# Editing a minibinder against an archaeal macroglobulin domain protein

The target is a macroglobulin domain-containing protein from a Methanosarcinales archaeon.

Target sequence: MREYDAGETAYIEIETRDKYDDLVDPSSVTIDIFDTNGNKVSTGSAARKGTGNYFYTYTIPATAVSASTYTAKATVINSSDFVTIKRARFKVRR

Starting binder: QSKEIRIYASEDMEFDDEEITYPAVEGFTPEEGEEVALALGLPKNFKDPEAFRRALEEYRRRRQ

The predicted pose of the binder on its target:
């Protein structure tokens, strides 16, 4: 699990690929950030770095509680065909 | 050409291996889709959009 100090910026980066492992651009890429209590503390469209490469940044509050766990949820939609969801967790270090 | 997209983490962030894929259905949110997919025990690809639509309609009906 990735660890950050309070006040650091978490950098969420993903690749999106088809079944042939080729990088492809979906219709949308959304990142939701949840705090340890399950509250959504950030949401937005990931920025495109290139074909199939997306990133999102979230600055952890300087007041974040030590050892708290955050969840980054990636939601990818390809033209009204399928929704794909994957999660990453990261932790505030002490 | 492929209608399904897979998500891969970069080297900087570790995503959980579990990936959830389900049909997009007009009029339902991704959150509703995820909840139904998990309730049906379908954490993998579900390829029958009409069956999934019926499950979503049933889900919404029961939640009213």
């Amino acid at each position: 699990m990735r660890e950050y100090d309070a006040g650091e910026t978490a950098y969420i980066e993903i690749e999106t690929r088809d079944k042939y492992d080729d990088l492809v651009d979906p219709s949308s890429v959304t990142i939701d950030i949840f705090d340890t209590n399950g509250n959504k503390v950030s949401t937005g469209s990931a920025a495109r770095k290139g074909t199939g490469n997306y990133f999102y940044t979230y600055t952890i509050p300087a007041t974040a509680v030590s050892a708290s766990t955050y969840t980054a949820k990636a939601t990818v939609i390809n033209s009204s065909d399928f929704v794909t969801i994957k999660r990453a967790r990261f932790k505030v270090r002490r | 050409q492929s209608k399904e997209i897979r998500i891969y983490a970069s080297e900087d962030m570790e995503f959980d291996d579990e990936e959830i894929t389900y049909p997009a259905v007009e009029g339902f949110t991704p959150e509703e889709g995820e909840e139904v997919a998990l309730a049906l025990g379908l954490p993998k690809n579900f390829k029958d959009p009409e069956a999934f639509r019926r499950a979503l309609e049933e889900y919404r009906r029961r939640r009213q």

All structures and binding effects here are computed, and none has been tested experimentally.

## 1. Positions 8, 14, 23 and 46

With binder edits Y8->F, E14->H, P23->G and F46->Y, predicted binding is greatly reduced. In the starting design, Y8 on the first strand lies against target R17 and hydrogen-bonds to target D21, while P23 on the second strand rests on target F82. Phenylalanine lacks tyrosine's hydroxyl and glycine loosens the backbone, so either could explain why no reliable complex emerges. The start remains the working design.

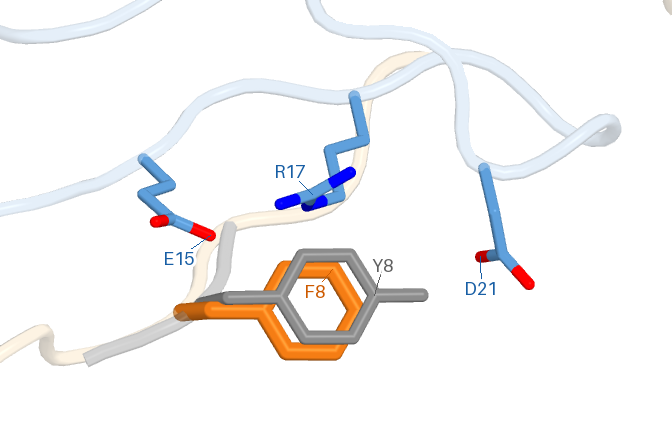
Y8->F beside target E15, R17 and D21, with the old side chain gray, the new one orange and target residues blue. Dashes in these pictures mark polar contacts in a single prediction; the discussion ignores those that don't recur across predictions.

## 2. Positions 5, 7 and 12

The variant with I5->N, I7->T and D12->K is predicted to bind more weakly. Both first-strand isoleucines had covered a largely nonpolar patch including target I14, A74 and V76. Their polar replacements make no lasting contact, and the binder shifts. A new salt bridge from K12 to target E15 apparently cannot compensate.

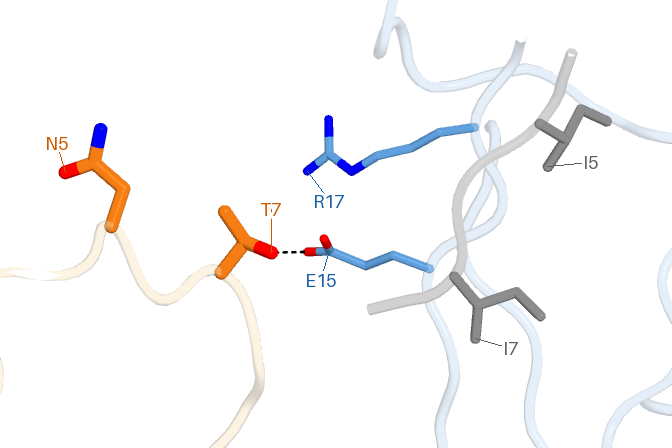
I7->T and I5->N near target E15 and R17, with the old binder overlaid on the new pose.

## 3. Positions 4, 12 and 24

E4->S, D12->N and A24->K leave predicted binding essentially unchanged. S4 still touches target F82, and N12 only grazes the surface. In a loop, K24 keeps the backbone hydrogen bond to target D81 and adds contact with target I77 and V83, without a net gain. The edits are not kept.

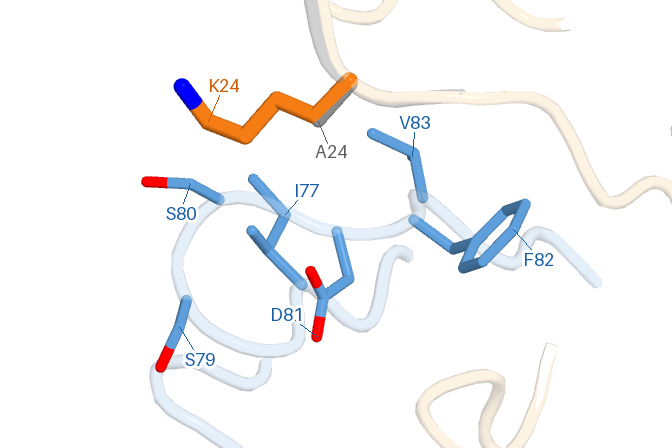
A24->K among target I77, D81, F82 and V83.

## 4. Positions 8, 18, 19 and 34

Combining Y8->M, E18->R, E19->F and E34->G makes the design far less likely to bind, by the model. It has no dependable placement. The edits remove Y8's ring and hydroxyl, along with the charges pairing E19 with target K86 and E34 with target K73 and R87. Glycine may also destabilize the binder's helix.

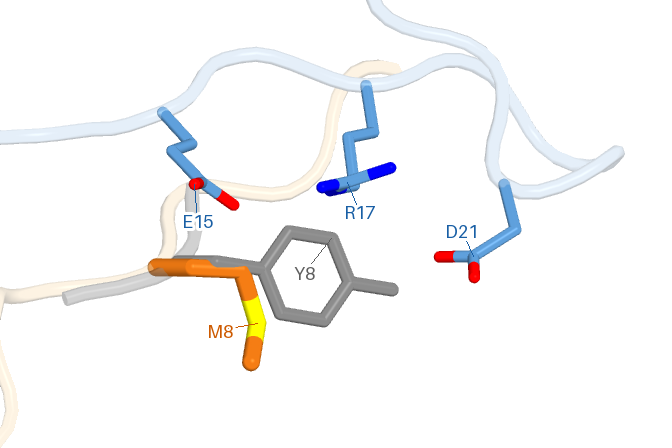
Y8->M near target E15, R17 and D21.

## 5. Positions 6, 23 and 30

R6->Y, P23->Y and P30->I give a variant that is inferior by the score. Y6 gains contact with target D18 and K19, and Y23 still meets target F82, but helix residue I30 only brushes target T75, where proline sat snugly. Y8's hydrogen bond to target D21 and E19's salt bridge also disappear, so several small losses may add up.

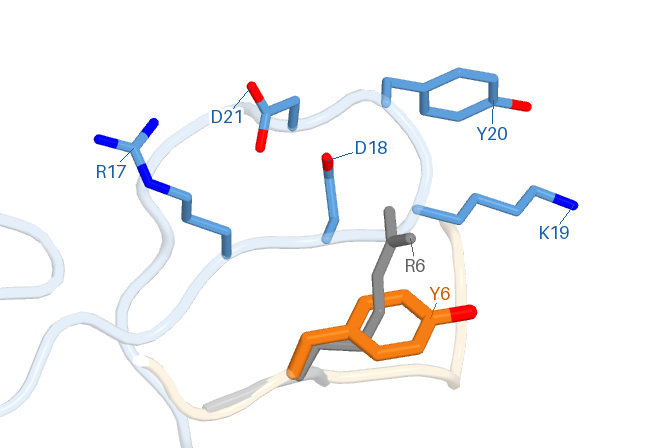
R6->Y beside target R17, D18 and K19.

## 6. Positions 7, 20 and 23

Predicted binding is sharply reduced by I7->E, I20->E and P23->Y. The model cannot place this variant with confidence. A likely cause is that I7->E puts a charge where isoleucine nestled among target I14, A74 and V76, though the other edits may contribute.

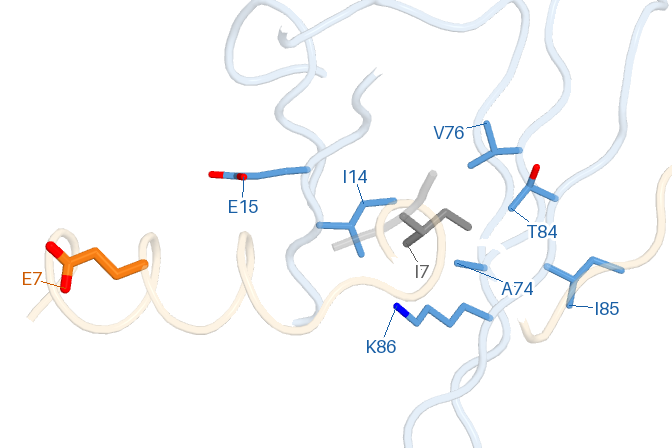
I7->E overlaid on the earlier pose, near target I14, A74, V76 and K86.

## 7. Positions 8, 13 and 23

With Y8->F, M13->G and P23->K, the binder is predicted to bind much more weakly. No convincing complex forms. Besides losing the Y8 hydroxyl and P23 ring, it gives up a loop methionine that lay against target Y4, I12 and A88. Glycine has no side chain to cover that nonpolar surface.

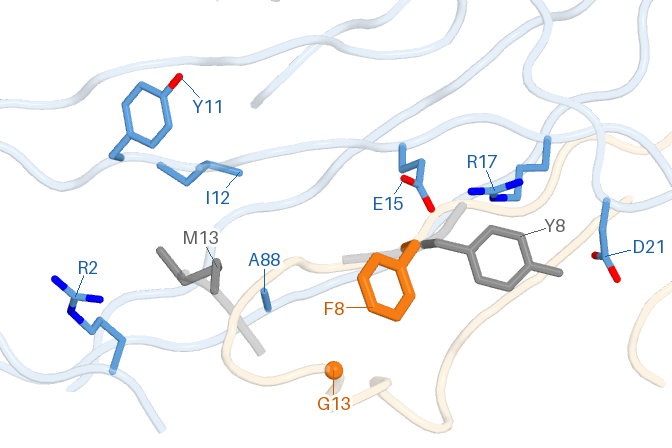
Y8->F and M13->G with target I12, R17, D21 and A88.

## 8. Positions 8, 14, 16 and 23

The combination Y8->Q, E14->W, D16->Y and P23->Y is far inferior by the score. Its placement is uncertain. Glutamine can form hydrogen bonds but offers target R17 no flat ring, and two bulky aromatics may disturb the loop whose D16 backbone bonded to target R87.

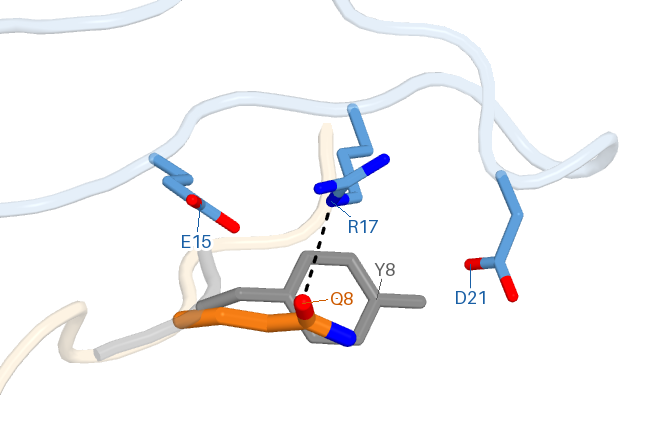
Y8->Q beside target E15, R17 and D21.

## 9. Positions 3, 11, 22 and 24

Predicted binding stays about level after K3->L, E11->P, Y22->F and A24->K. L3 loses lysine's contact with target D81, K24 touches more of that region, and P11 stays off the interface. On the second strand, F22 retains contact with target V83 and I85, suggesting that these nonpolar neighbors need no hydroxyl. The working design is still the start.

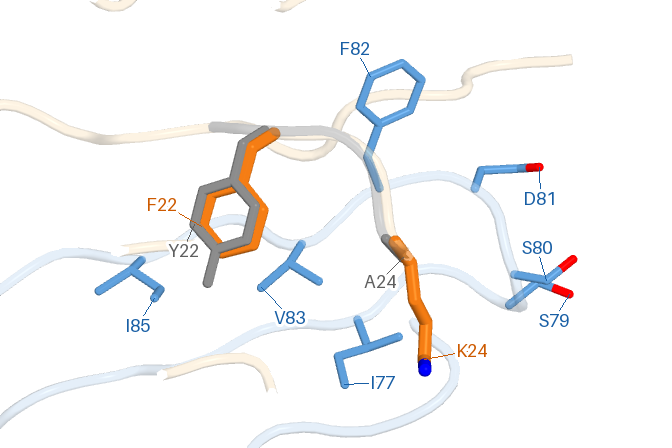
A24->K and Y22->F with target I77, D81, V83 and I85.

## 10. Positions 4, 12 and 24

E4->D, D12->N and A24->P make binding much less likely, by the model. No trustworthy arrangement appears. Proline lacks the backbone NH of alanine and lysine, so it may break position 24's pairing with target D81. Aspartate, a poor strand former, could also hurt at position 4.

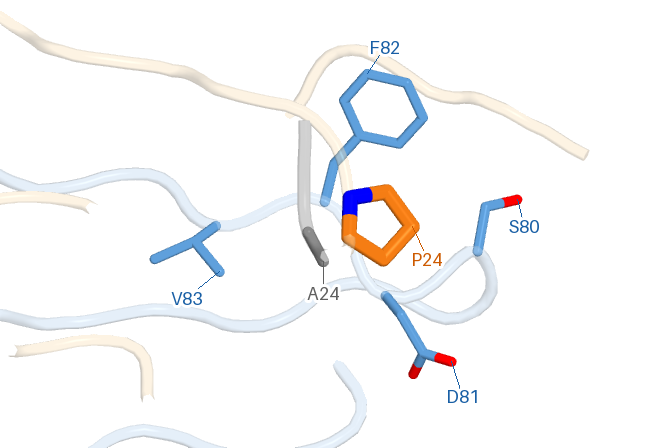
A24->P near target S80, D81, F82 and V83.

## 11. Positions 2, 20, 22 and 23

For S2->K, I20->W, Y22->W and P23->M, predicted binding is heavily reduced. The backbones of I20 and Y22 had paired with target I85 and V83. Two tryptophans may crowd this strand pairing, although the modeled complex is too uncertain to show it.

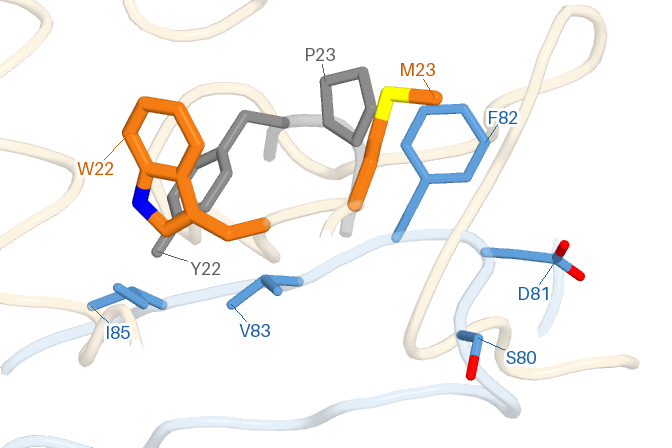
Y22->W and P23->M overlaid on the earlier pose, beside target F82, V83 and I85.

## 12. Positions 14, 19 and 20

A binder carrying E14->V, E19->D and I20->T is predicted to bind more weakly. V14 remains peripheral, D19 keeps the salt bridge to target K86, and T20 keeps the backbone bond to target I85. The contacts do not explain the decline.

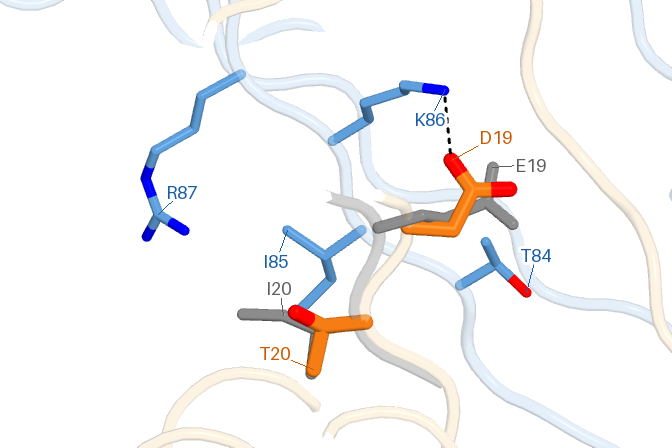
E19->D and I20->T alongside target T84, I85 and K86.

## 13. Positions 7, 8 and 47

I7->E, Y8->H and K47->S reduce predicted binding. The binder shifts, and E7 and H8 only skim the target, losing the nonpolar packing and the bond to target D21. Position 47 had little contact to lose, so the first-strand edits seem the likelier cause.

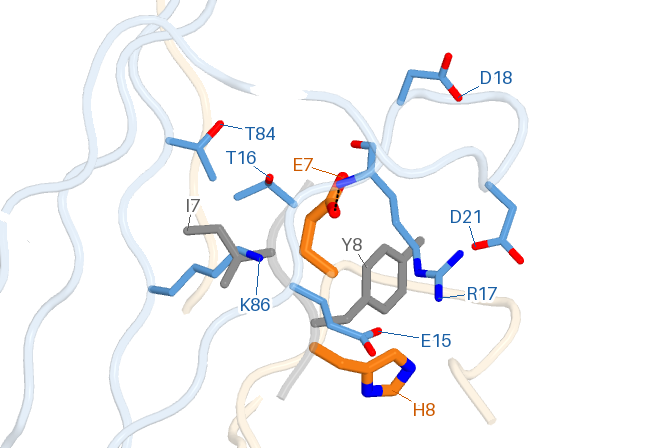
I7->E and Y8->H near target E15, R17, D21 and K86.

## 14. Positions 3, 19, 22 and 28

With K3->L, E19->A, Y22->F and F28->Y, predicted binding is improved, and this becomes the working design. A19 gives up the salt bridge but still touches target K86, while neighboring I20 gains packing against target I85. F22 preserves its contacts, L3 only grazes target N78, and Y28 has no stable partner on the target.

Since K3->L and Y22->F also appear in the neutral ninth variant, E19->A or F28->Y may matter, but neither is isolated. With several contacts lost, the structure explains the gain poorly.

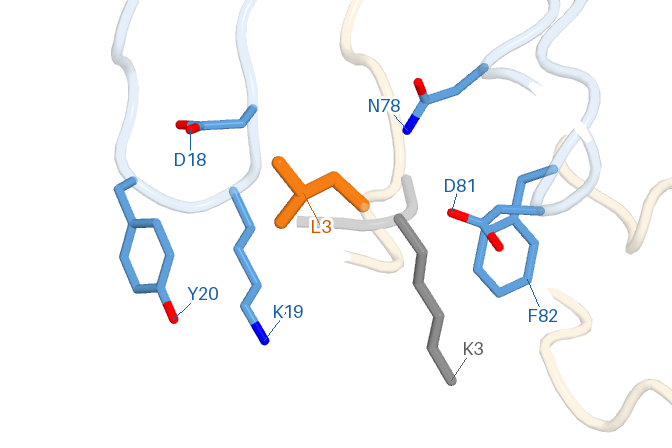
K3->L with target N78, D81 and F82.

## 15. Positions 4, 11 and 24

Adding E4->K, E11->P and A24->K gives a design predicted to bind more tightly, and all three are carried forward. K4 lies against target E13, where a positive side chain should suit better than glutamate. P11 now meets target F82, and K24 reaches target I77 and V83, probably with its hydrocarbon stem.

The backbone bonds show a larger change: the first strand, originally antiparallel to the target strand containing E13 and E15, now runs parallel to it. L3 settles against target I12, A88 and F90. E11->P and A24->K brought no net gain in the ninth variant, so their value may depend on this rearrangement.

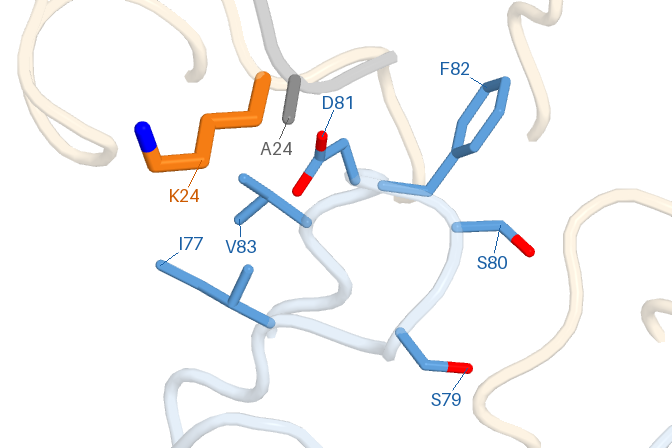
A24->K beside target I77, D81 and V83.

## 16. Positions 5, 21 and 23

Against the new working design, I5->V, T21->Y and P23->V are far inferior by the score. V5 keeps its backbone bonds, but the shorter side chain no longer reaches target A74 and A88. Y21 loses threonine's hydrogen bond to target T84, and V23 slips off target F82. Losses on both strands probably contribute, and the edits are dropped.

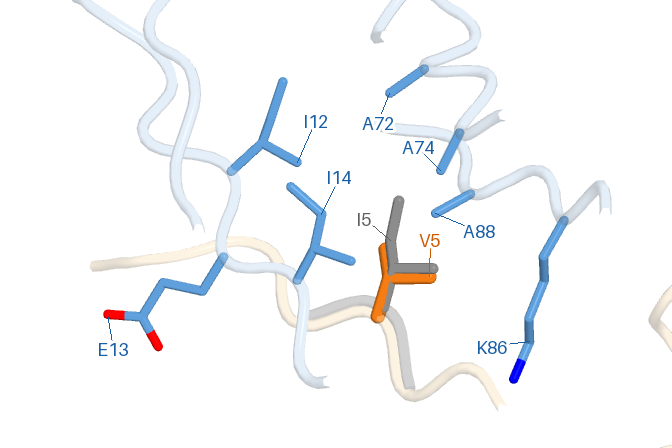
I5->V among target I14, A74, K86 and A88.

## What the predictions favor

The best design overall is variant 15, with predicted binding far better than the start. It carries K3->L, E4->K, E11->P, E19->A, Y22->F, A24->K and F28->Y.

Final binder: QSLKIRIYASPDMEFDDEAITFPKVEGYTPEEGEEVALALGLPKNFKDPEAFRRALEEYRRRRQ

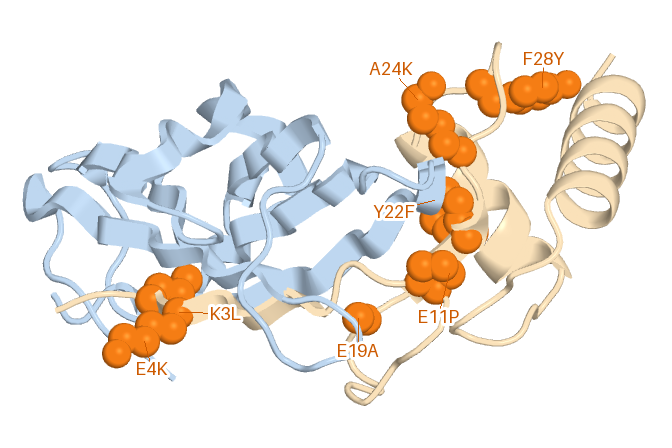
The final complex, with the target pale blue, the binder pale orange and side chains that differ from the start as orange spheres.

The predictions favor two binder strands that pair with the target's backbone, one along target Y11 to R17 and the other along target D81 to I85. Because edits always came in groups, individual preferences are inferences.

On the first strand, the model favors substantial nonpolar side chains at binder positions 3, 5 and 7, and tyrosine at 8 to meet target R17 and D21. On the second, it favors isoleucine at 20, threonine at 21 for its bond to target T84, phenylalanine or tyrosine at 22, and proline at 23 against target F82. Alanine or lysine suits position 24. Helix residue E34 retains salt bridges to target K73 and R87, whereas position 19 can do without a charge.

The predictions argue against polar or charged residues at binder positions 5 and 7, a shorter side chain at 5, replacing Y8 or P23, crowding the second strand with larger aromatics, and proline at 24.